# Editing an antibody Fv against a RelE/ParE family toxin

The starting design is an antibody Fv that sits on a helix and neighbouring residues of a type II toxin-antitoxin system RelE/ParE family toxin from unclassified Sulfuricurvum.

Target: MRNIKTVVFSKKATYRLTKITDFIYIQTQSESMTLAYMSRLKEYIRDILIHFPESGRKCEEYGKEIRKLVYQGYSILYRLNEPKERVEIVNIFRENLP

Starting design: VH: EVQLVQSGAEVKKPGASVKVSCKASGYTFTDYIIYWVRQAPGQGLEWIGEIFPGNSMTNFNEKFKSRATLTVDTSTSTAYLELSSLRSEDTAVYYCARRATEYYWGQGTLVTVSS VL: DIQMTQSPSSLSASVGDRVTITCKASQNVNKYVAWFQQKPGKAPKGLIRSASILESGVPSRFSGSGSGTDFTLTISSLQPEDFATYYCQQSASSLATFGQGTKVEIK

Modelled complex:
């Protein structure tokens, strides 16, 4: 059983979250709905990966130790940093979207 | 709308096993953690364990690890708790709940263990 | 195991009162604390997640605060329907734990 305490987002993952935010805002035309959506997405990523760090399948095509979790069409690429007791989100993307 | 509907009340004798079901609807079952909690009469909430239906991985409260089994059937979107070697102190209402983002709870299943 | 200790174990208050319930974690749990309300004979209901985020449909008189080890649930103006037992729960680790509960009685 792994002891993971935190989830951190890389610069690339943070940029991707900004793009997803823009897209959701365009779709909903609502700041409050967009914030709620993005909060739920980030909270989901944290909760799953803190509780089940190995829930994503190994994705050697993206590098050794990279795993992929899929949620509502999003691919969440991450690695485990066990010495620092954290999950590091490398990228977040959807097939066929920016 | 998200719903978790649990199986009906059960009466068991000491030493038996019980299997409680929790049928989920209104969301993608394999995406969310299901956890199980019990509450003995007049007592607080006690966490039993959790399962990720996407791959059936589990975490348990150490107190229950030797006697509790968590499973899922993704074809029916149903989670199961099985508790073996029952004794009178296992008498409780057993709840399933979905976690991550918003919390949803089943209605509870009373399990009574009496000789 | 991370222990969650609630204070007080019970309290009595009048309609309109400001009620504060605290929860202390035995270790740093960051902001990963949820609050639940349970009325007699009913399943628990989520109120607050991630220390301060209100669940959908929860009245704005409920609020949560804290990070690290000290957390607070506040009801700004107690209503008759708020008679219940309240629980905190940490989810900072894969072994979630509940506080022992706080029973709120309306005078």
């Amino acid at each position: 059983m792994r002891n993971i305490k935190t989830v951190v987002f890389s610069k690339k993952a943070t940029y991707r979250l900004t793009k997803i935010t823009d897209f959701i805002y365009i779709q909903t035309q609502s700041e409050s709905m967009t914030l709620a959506y993005m909060s739920r997405l980030k909270e989901y990523i944290r909760d799953i990966l803190i509780h089940f760090p190995e829930s994503g399948r190994k994705c050697e095509e993206y590098g050794k130790e990279i795993r992929k979790l899929v949620y509502q069409g999003y691919s969440i690429l991450y690695r485990l940093n066990e010495p620092k007791e954290r999950v590091e989100i490398v990228n977040i993307f959807r097939e066929n979207l920016p | 709308e998200v719903q978790l509907v649990q199986s009906g009340a059960e009466v068991k004798k000491p030493g038996a096993s019980v299997k409680v079901s929790c049928k989920a609807s209104g969301y993608t079952f394999t995406d969310y953690i299901i956890y199980w909690v019990r509450q003995a009469p007049g007592q607080g909430l006690e966490w039993i364990g959790e399962i990720f239906p996407g791959n059936s991985m589990t975490n348990f409260n150490e107190k229950f690890k030797s006697r509790a089994t968590l499973t899922v059937d993704t074809s029916t979107s149903t989670a199961y708790l099985e508790l073996s070697s029952l004794r009178s102190e296992d008498t409780a209402v057993y709840y399933c709940a979905r976690r991550a983002t918003e919390y949803y709870w089943g209605q509870g299943t009373l399990v009574t263990v009496s000789s | 195991d991370i222990q969650m200790t609630q204070s007080p174990s019970s309290l009595s208050a009048s309609v309109g009162d400001r009620v504060t319930i605290t929860c202390k974690a035995s270790q740093n749990v960051n902001k990963y604390v949820a609050w639940f309300q349970q009325k007699p004979g009913k399943a628990p209901k989520g109120l607050i997640r991630s220390a301060s985020i209100l669940e959908s449909g929860v009245p704005s008189r409920f609020s949560g605060s804290g990070s690290g080890t000290d957390f607070t649930l506040t009801i700004s103006s107690l209503q008759p329907e708020d008679f219940a037992t309240y629980y905190c729960q940490q989810s900072a680790s894969s072994l979630a734990t509940f506080g022992q509960g706080t029973k709120v009685e309306i005078k």

All structures and binding changes here come from computation, not experiment. H: and L: mark the binder's heavy and light chains, and unprefixed residues belong to the target. Numbering is sequential along each chain.

H:Ile33 and H:Phe52 rest against the target's hydrophobic Ile48 and Phe52, while H:Tyr32 meets Tyr44 and Tyr71. H:Glu50, H:Asn59 and L:Ser91 hydrogen-bond to His51. Salt bridges join H:Arg99 to Asp47 and L:Arg49 to Glu43. Each trial edits the template, meaning the best design so far.

## Trial 1

Problem: What happens with L:Tyr32Arg in CDR-L1 and L:Ser94Asp in CDR-L3?

Solution: The pair scores far below the template and is dropped. L:Tyr32 lies against Arg46 and L:Ser94 against His51, but the variant cannot be placed reliably. An arginine beside Arg46 may be repelled, though neither edit is tested alone.

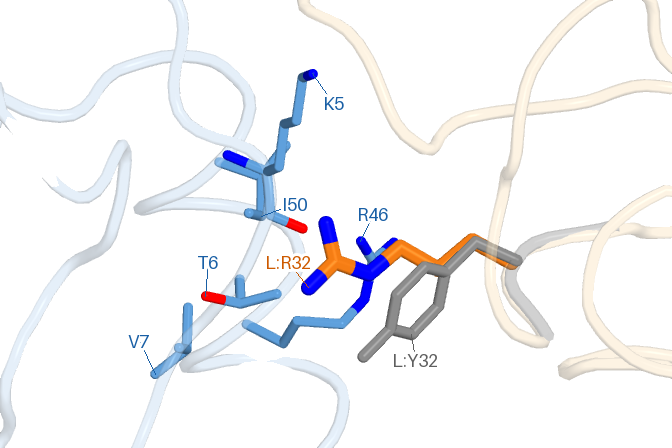
L:Tyr32Arg is overlaid on the template's pose near Arg46 and Ile50, with the old side chain gray, the new one orange and target residues blue. Dashes in these pictures mark polar contacts in a single prediction; the text goes by what most predictions agree on, which may be fewer bonds.

## Trial 2

Problem: How do H:Ile33Val in CDR-H1 and H:Thr58Pro in CDR-H2 fare?

Solution: They are expected to reduce affinity sharply, so the template stays. H:Ile33 touches Ile48, His51 and Phe52, whereas H:Thr58 only grazes Phe52. The variant has no dependable pose. The shorter valine could leave a gap, or proline could distort its loop.

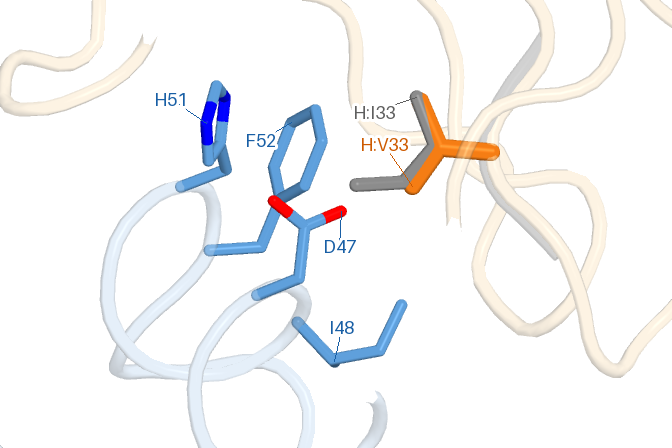
H:Ile33Val is overlaid on the template's pose beside Ile48, His51 and Phe52.

## Trial 3

Problem: What about H:Ile33Asn together with H:Arg99Trp in CDR-H3?

Solution: This variant scores far below the template and is discarded. It puts a polar group where isoleucine meets Ile48 and Phe52, and removes the charge that pairs with Asp47. Either could matter, but its placement is too uncertain to show new contacts.

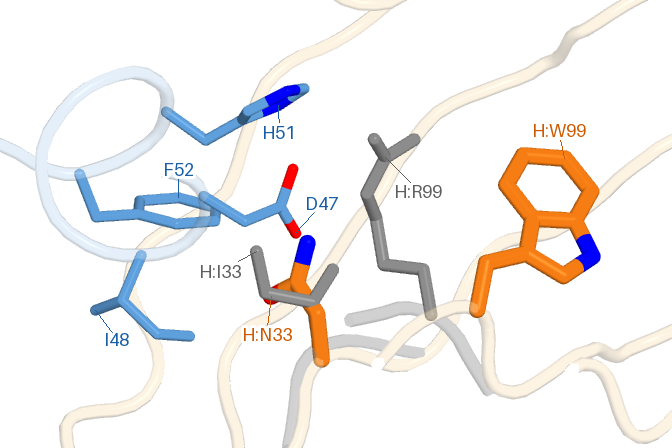
H:Ile33Asn and H:Arg99Trp are overlaid on the template's pose near Asp47, Ile48, His51 and Phe52.

## Trial 4

Problem: What does adding a side chain through H:Gly54Lys in CDR-H2 do?

Solution: A large loss of affinity is predicted, and glycine stays. It makes no steady target contact and the variant finds no convincing pose, so contacts offer no explanation. The loop may need glycine's small size or backbone freedom.

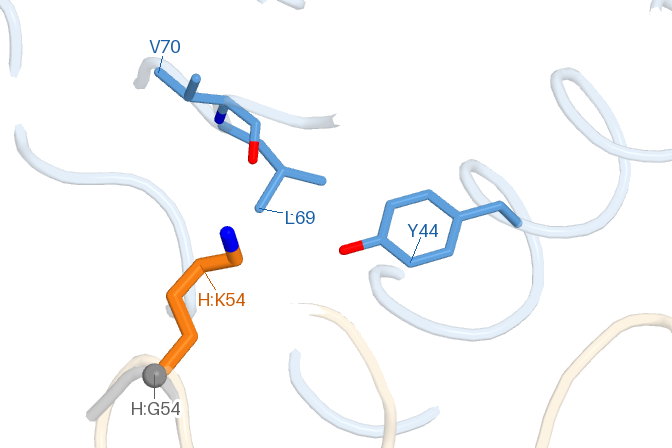
H:Gly54Lys is overlaid on the template's pose near Tyr44, Leu69 and Val70.

## Trial 5

Problem: What follows from removing a side chain through H:Arg99Gly?

Solution: The edit is expected to enhance affinity and enters the template. The salt bridge to Asp47 disappears, and glycine makes no lasting contact. Hydrogen bonds from L:Ser50 to Glu43 and from the L:Ser91 backbone to His51 also go. These losses do not explain the gain.

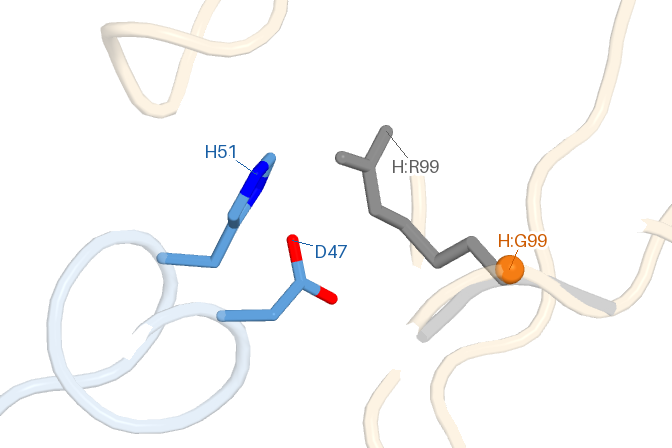
H:Arg99Gly is shown with Asp47 and His51.

## Trial 6

Problem: How does CDR-H2 respond to H:Asn59Pro?

Solution: The design scores far below the template, which keeps asparagine. H:Asn59 hydrogen-bonds to the His51 backbone and leans on Phe52. No trustworthy pose emerges with proline, which cannot donate a hydrogen bond and may also strain the backbone.

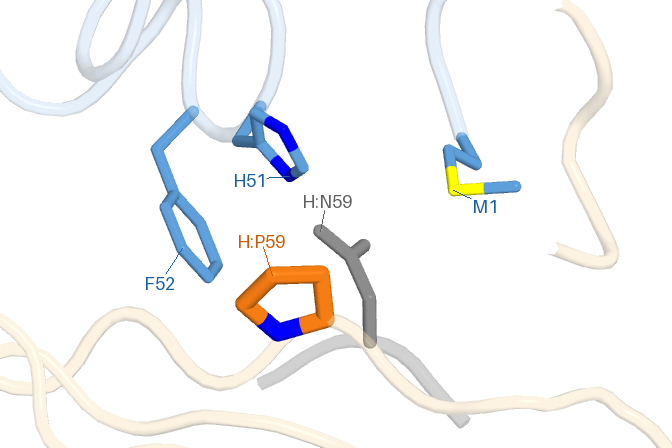
H:Asn59Pro is overlaid on the template's pose beside His51 and Phe52.

## Trial 7

Problem: What is the effect of H:Met57Tyr in the same loop?

Solution: It is expected to reduce affinity greatly and is rejected. Methionine lies along Phe52 and Glu54, while the variant's position is unresolved. A flexible chain perhaps fits where a rigid ring cannot.

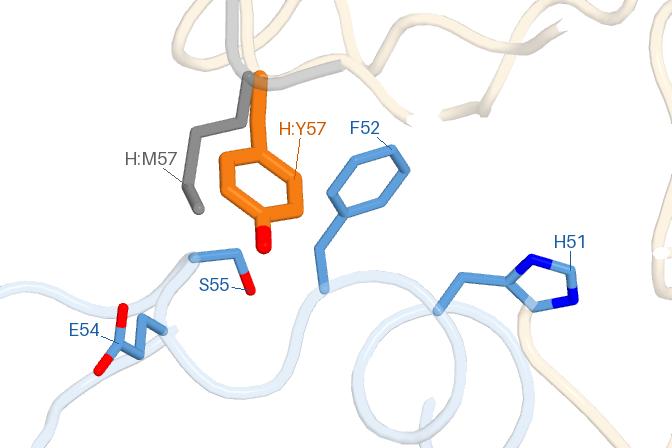
H:Met57Tyr is overlaid on the template's pose near Phe52 and Glu54.

## Trial 8

Problem: What do H:Ala100Ser in CDR-H3 and L:Ile53Thr in CDR-L2 change?

Solution: The pair scores about level with the template and is not kept. Alanine only brushes Tyr44 and Asp47, whereas serine presses against Asp47 and hydrogen-bonds to it. Either residue at L:53 skims Glu43. Elsewhere, L:Ser50 regains its bond to Glu43, but L:Tyr32 loses one to Arg46 and L:Arg49 nears the similarly charged Arg40. These effects may cancel.

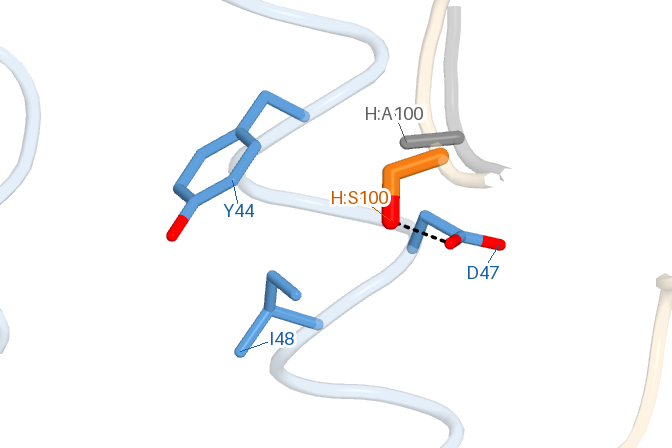
H:Ala100Ser is shown with Tyr44, Asp47 and Ile48.

## Trial 9

Problem: Where does L:Ser94Pro leave the design?

Solution: It scores below the template, so serine remains. Serine's contact with His51 gives way to a faint touch on Ile50 and His51, suggesting a looser fit. Target Arg40 gains a salt bridge with H:Glu102, but also a positive neighbour in L:Arg49.

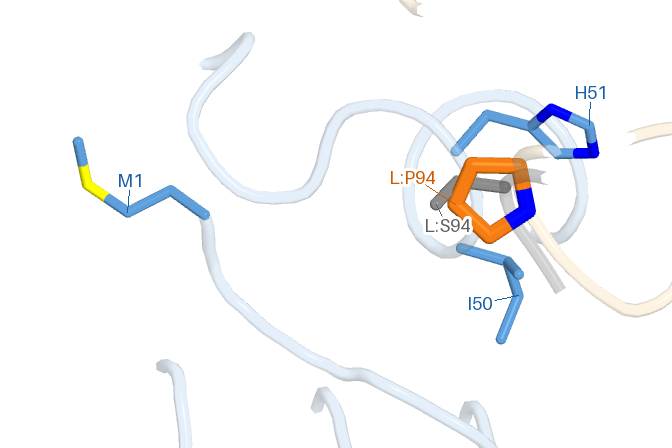
L:Ser94Pro appears beside Ile50 and His51.

## Trial 10

Problem: What comes of reversing a CDR-L1 charge with L:Lys31Glu?

Solution: Predicted affinity rises, and the edit joins the template. Neither side chain contacts the target steadily, so the effect is probably indirect. L:Tyr32 and the L:Ser91 backbone give up hydrogen bonds to Arg46. The former now rests on Ile50 and the latter bonds to His51.

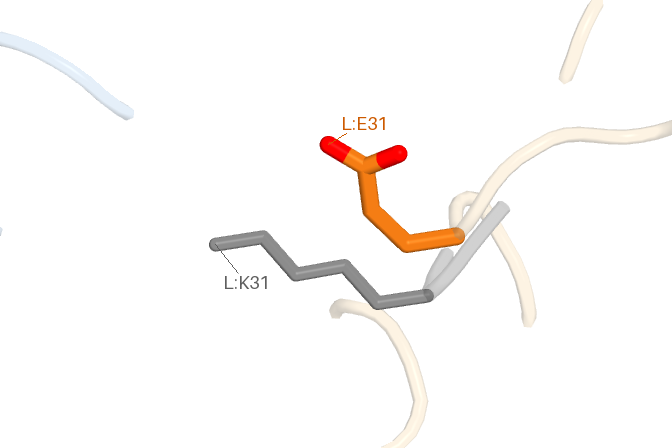
L:Lys31Glu is shown with no target residue near enough to draw.

## Trial 11

Problem: What happens when H:Gly99Arg restores the original residue?

Solution: The variant scores above the template and replaces it. Where glycine has no steady contact, arginine bridges to Asp47 and both touches and hydrogen-bonds to His51. H:Ala100 also meets Asp47, and the L:Ser93 backbone bonds to His51. Only L:Lys31Glu separates this comparison from trial 5, so arginine's value may depend on context, or the predictions may be variable here.

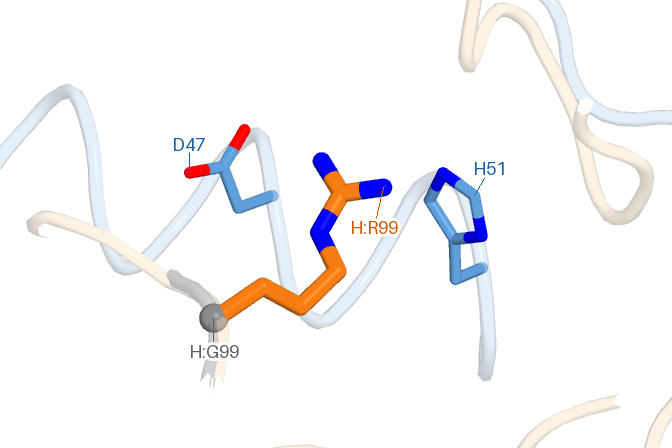
H:Gly99Arg is shown with Asp47 and His51.

## Trial 12

Problem: How do H:Ala100Pro and the CDR-L3 edit L:Ser93Thr perform together?

Solution: They are expected to enhance affinity, and both are carried forward. Alanine contacts only Asp47, whereas proline covers Tyr44, Asp47 and Ile48. Threonine keeps serine's backbone bond to His51. New hydrogen bonds link H:Asn55 to the Glu54 backbone and the H:Thr101 backbone to Glu43, although H:Asp31 loses packing against Tyr71 and H:Thr101 against Glu43. Proline's ring plausibly suits the helix surface, but neither edit can take sole credit.

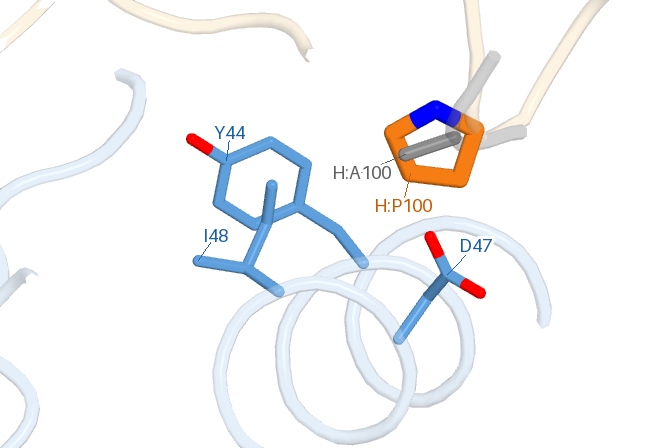
H:Ala100Pro appears beside Tyr44, Asp47 and Ile48.

## Trial 13

Problem: What does the shorter, neutral side chain of H:Arg99Asn bring?

Solution: It scores far below the template, and arginine stays. Asparagine makes no stable contact, and both the Asp47 salt bridge and the H:Thr101 bond to Glu43 vanish. Since glycine loses that bridge yet gains in trial 5, its importance seems to depend on the surrounding design.

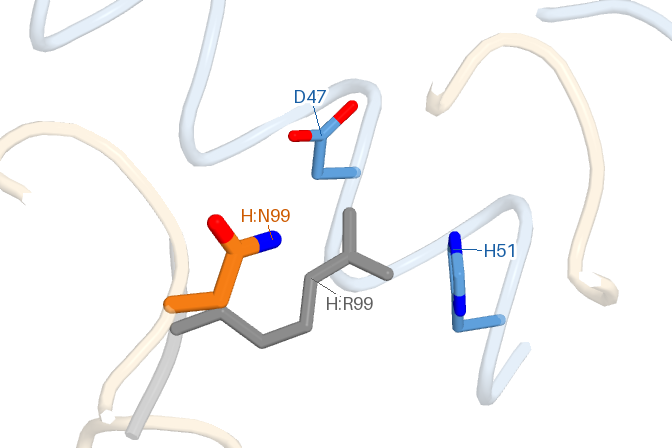
H:Arg99Asn is shown with Asp47 and His51.

## Trial 14

Problem: How does H:Pro100Lys compare with the template?

Solution: A steep fall in affinity is expected, so proline is retained. Lysine touches Asp47 without forming a salt bridge and gives up Tyr44 and Ile48. H:Tyr32 leaves Tyr44, and the H:Asn55 and H:Thr101 hydrogen bonds break. New packing of H:Asp31 on Tyr71 and H:Arg99 on Asp47 apparently cannot compensate.

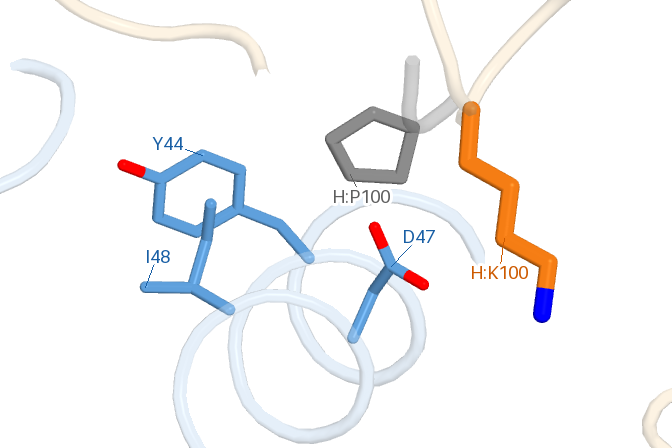
H:Pro100Lys appears beside Tyr44, Asp47 and Ile48.

## Trial 15

Problem: What results from L:Tyr32Lys?

Solution: Predicted affinity is essentially unchanged, and the template stands. Tyrosine's packing against Arg46 is exchanged for a salt bridge to Asp47, while H:Glu102 pairs with Arg40. A positive charge is thus tolerated here, which weakens simple repulsion as an explanation for trial 1.

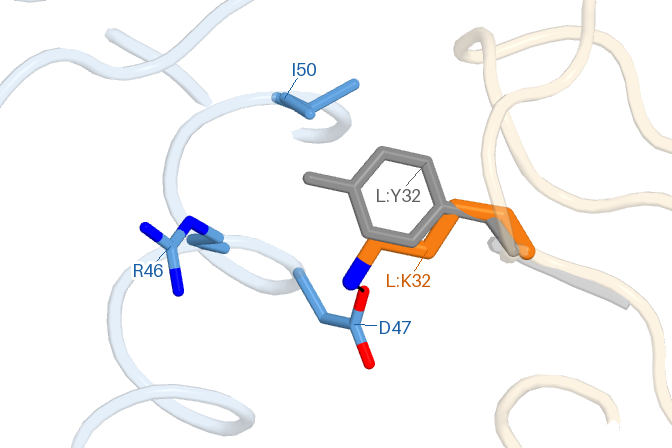
L:Tyr32Lys is shown with Arg46, Asp47 and Ile50.

## The final design and what the target favors

The best design comes from trial 12 and carries L:Lys31Glu, L:Ser93Thr and H:Ala100Pro. It scores far above the start, with a confidently predicted interface.

Final design: VH: EVQLVQSGAEVKKPGASVKVSCKASGYTFTDYIIYWVRQAPGQGLEWIGEIFPGNSMTNFNEKFKSRATLTVDTSTSTAYLELSSLRSEDTAVYYCARRPTEYYWGQGTLVTVSS VL: DIQMTQSPSSLSASVGDRVTITCKASQNVNEYVAWFQQKPGKAPKGLIRSASILESGVPSRFSGSGSGTDFTLTISSLQPEDFATYYCQQSATSLATFGQGTKVEIK

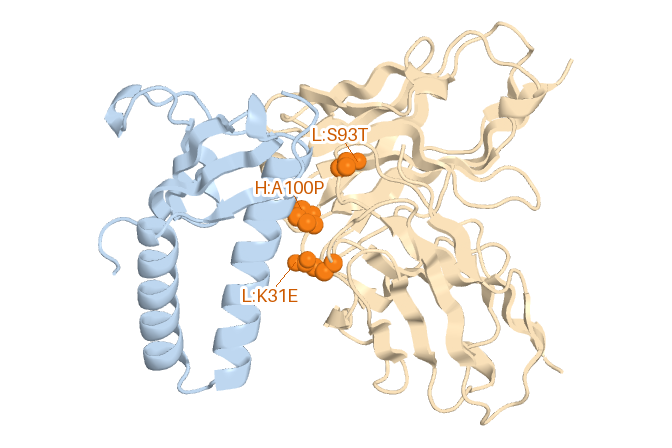
The final complex shows the target in pale blue, the binder in pale orange and side chains that differ from the start as orange spheres.

The predictions favor hydrophobic cover for target Ile48 and Phe52, supplied by H:Ile33, H:Phe52 and H:Met57, with aromatic H:Tyr32 against Tyr44 and Tyr71. They place hydrogen-bond partners around His51: H:Glu50, H:Asn59 and the CDR-L3 backbone. Arginines at H:99 and L:49 pair with acidic Asp47 and Glu43, though the preference at H:99 varies with context.

A compact residue is favored at H:100, and glutamate over lysine at L:31, while L:32 accepts tyrosine or lysine. The predictions argue against proline at H:59 or L:94, lysine at H:54 or H:100, tyrosine at H:57 and asparagine at H:99. Replacing H:Ile33 also looks risky, although that evidence comes only from paired edits.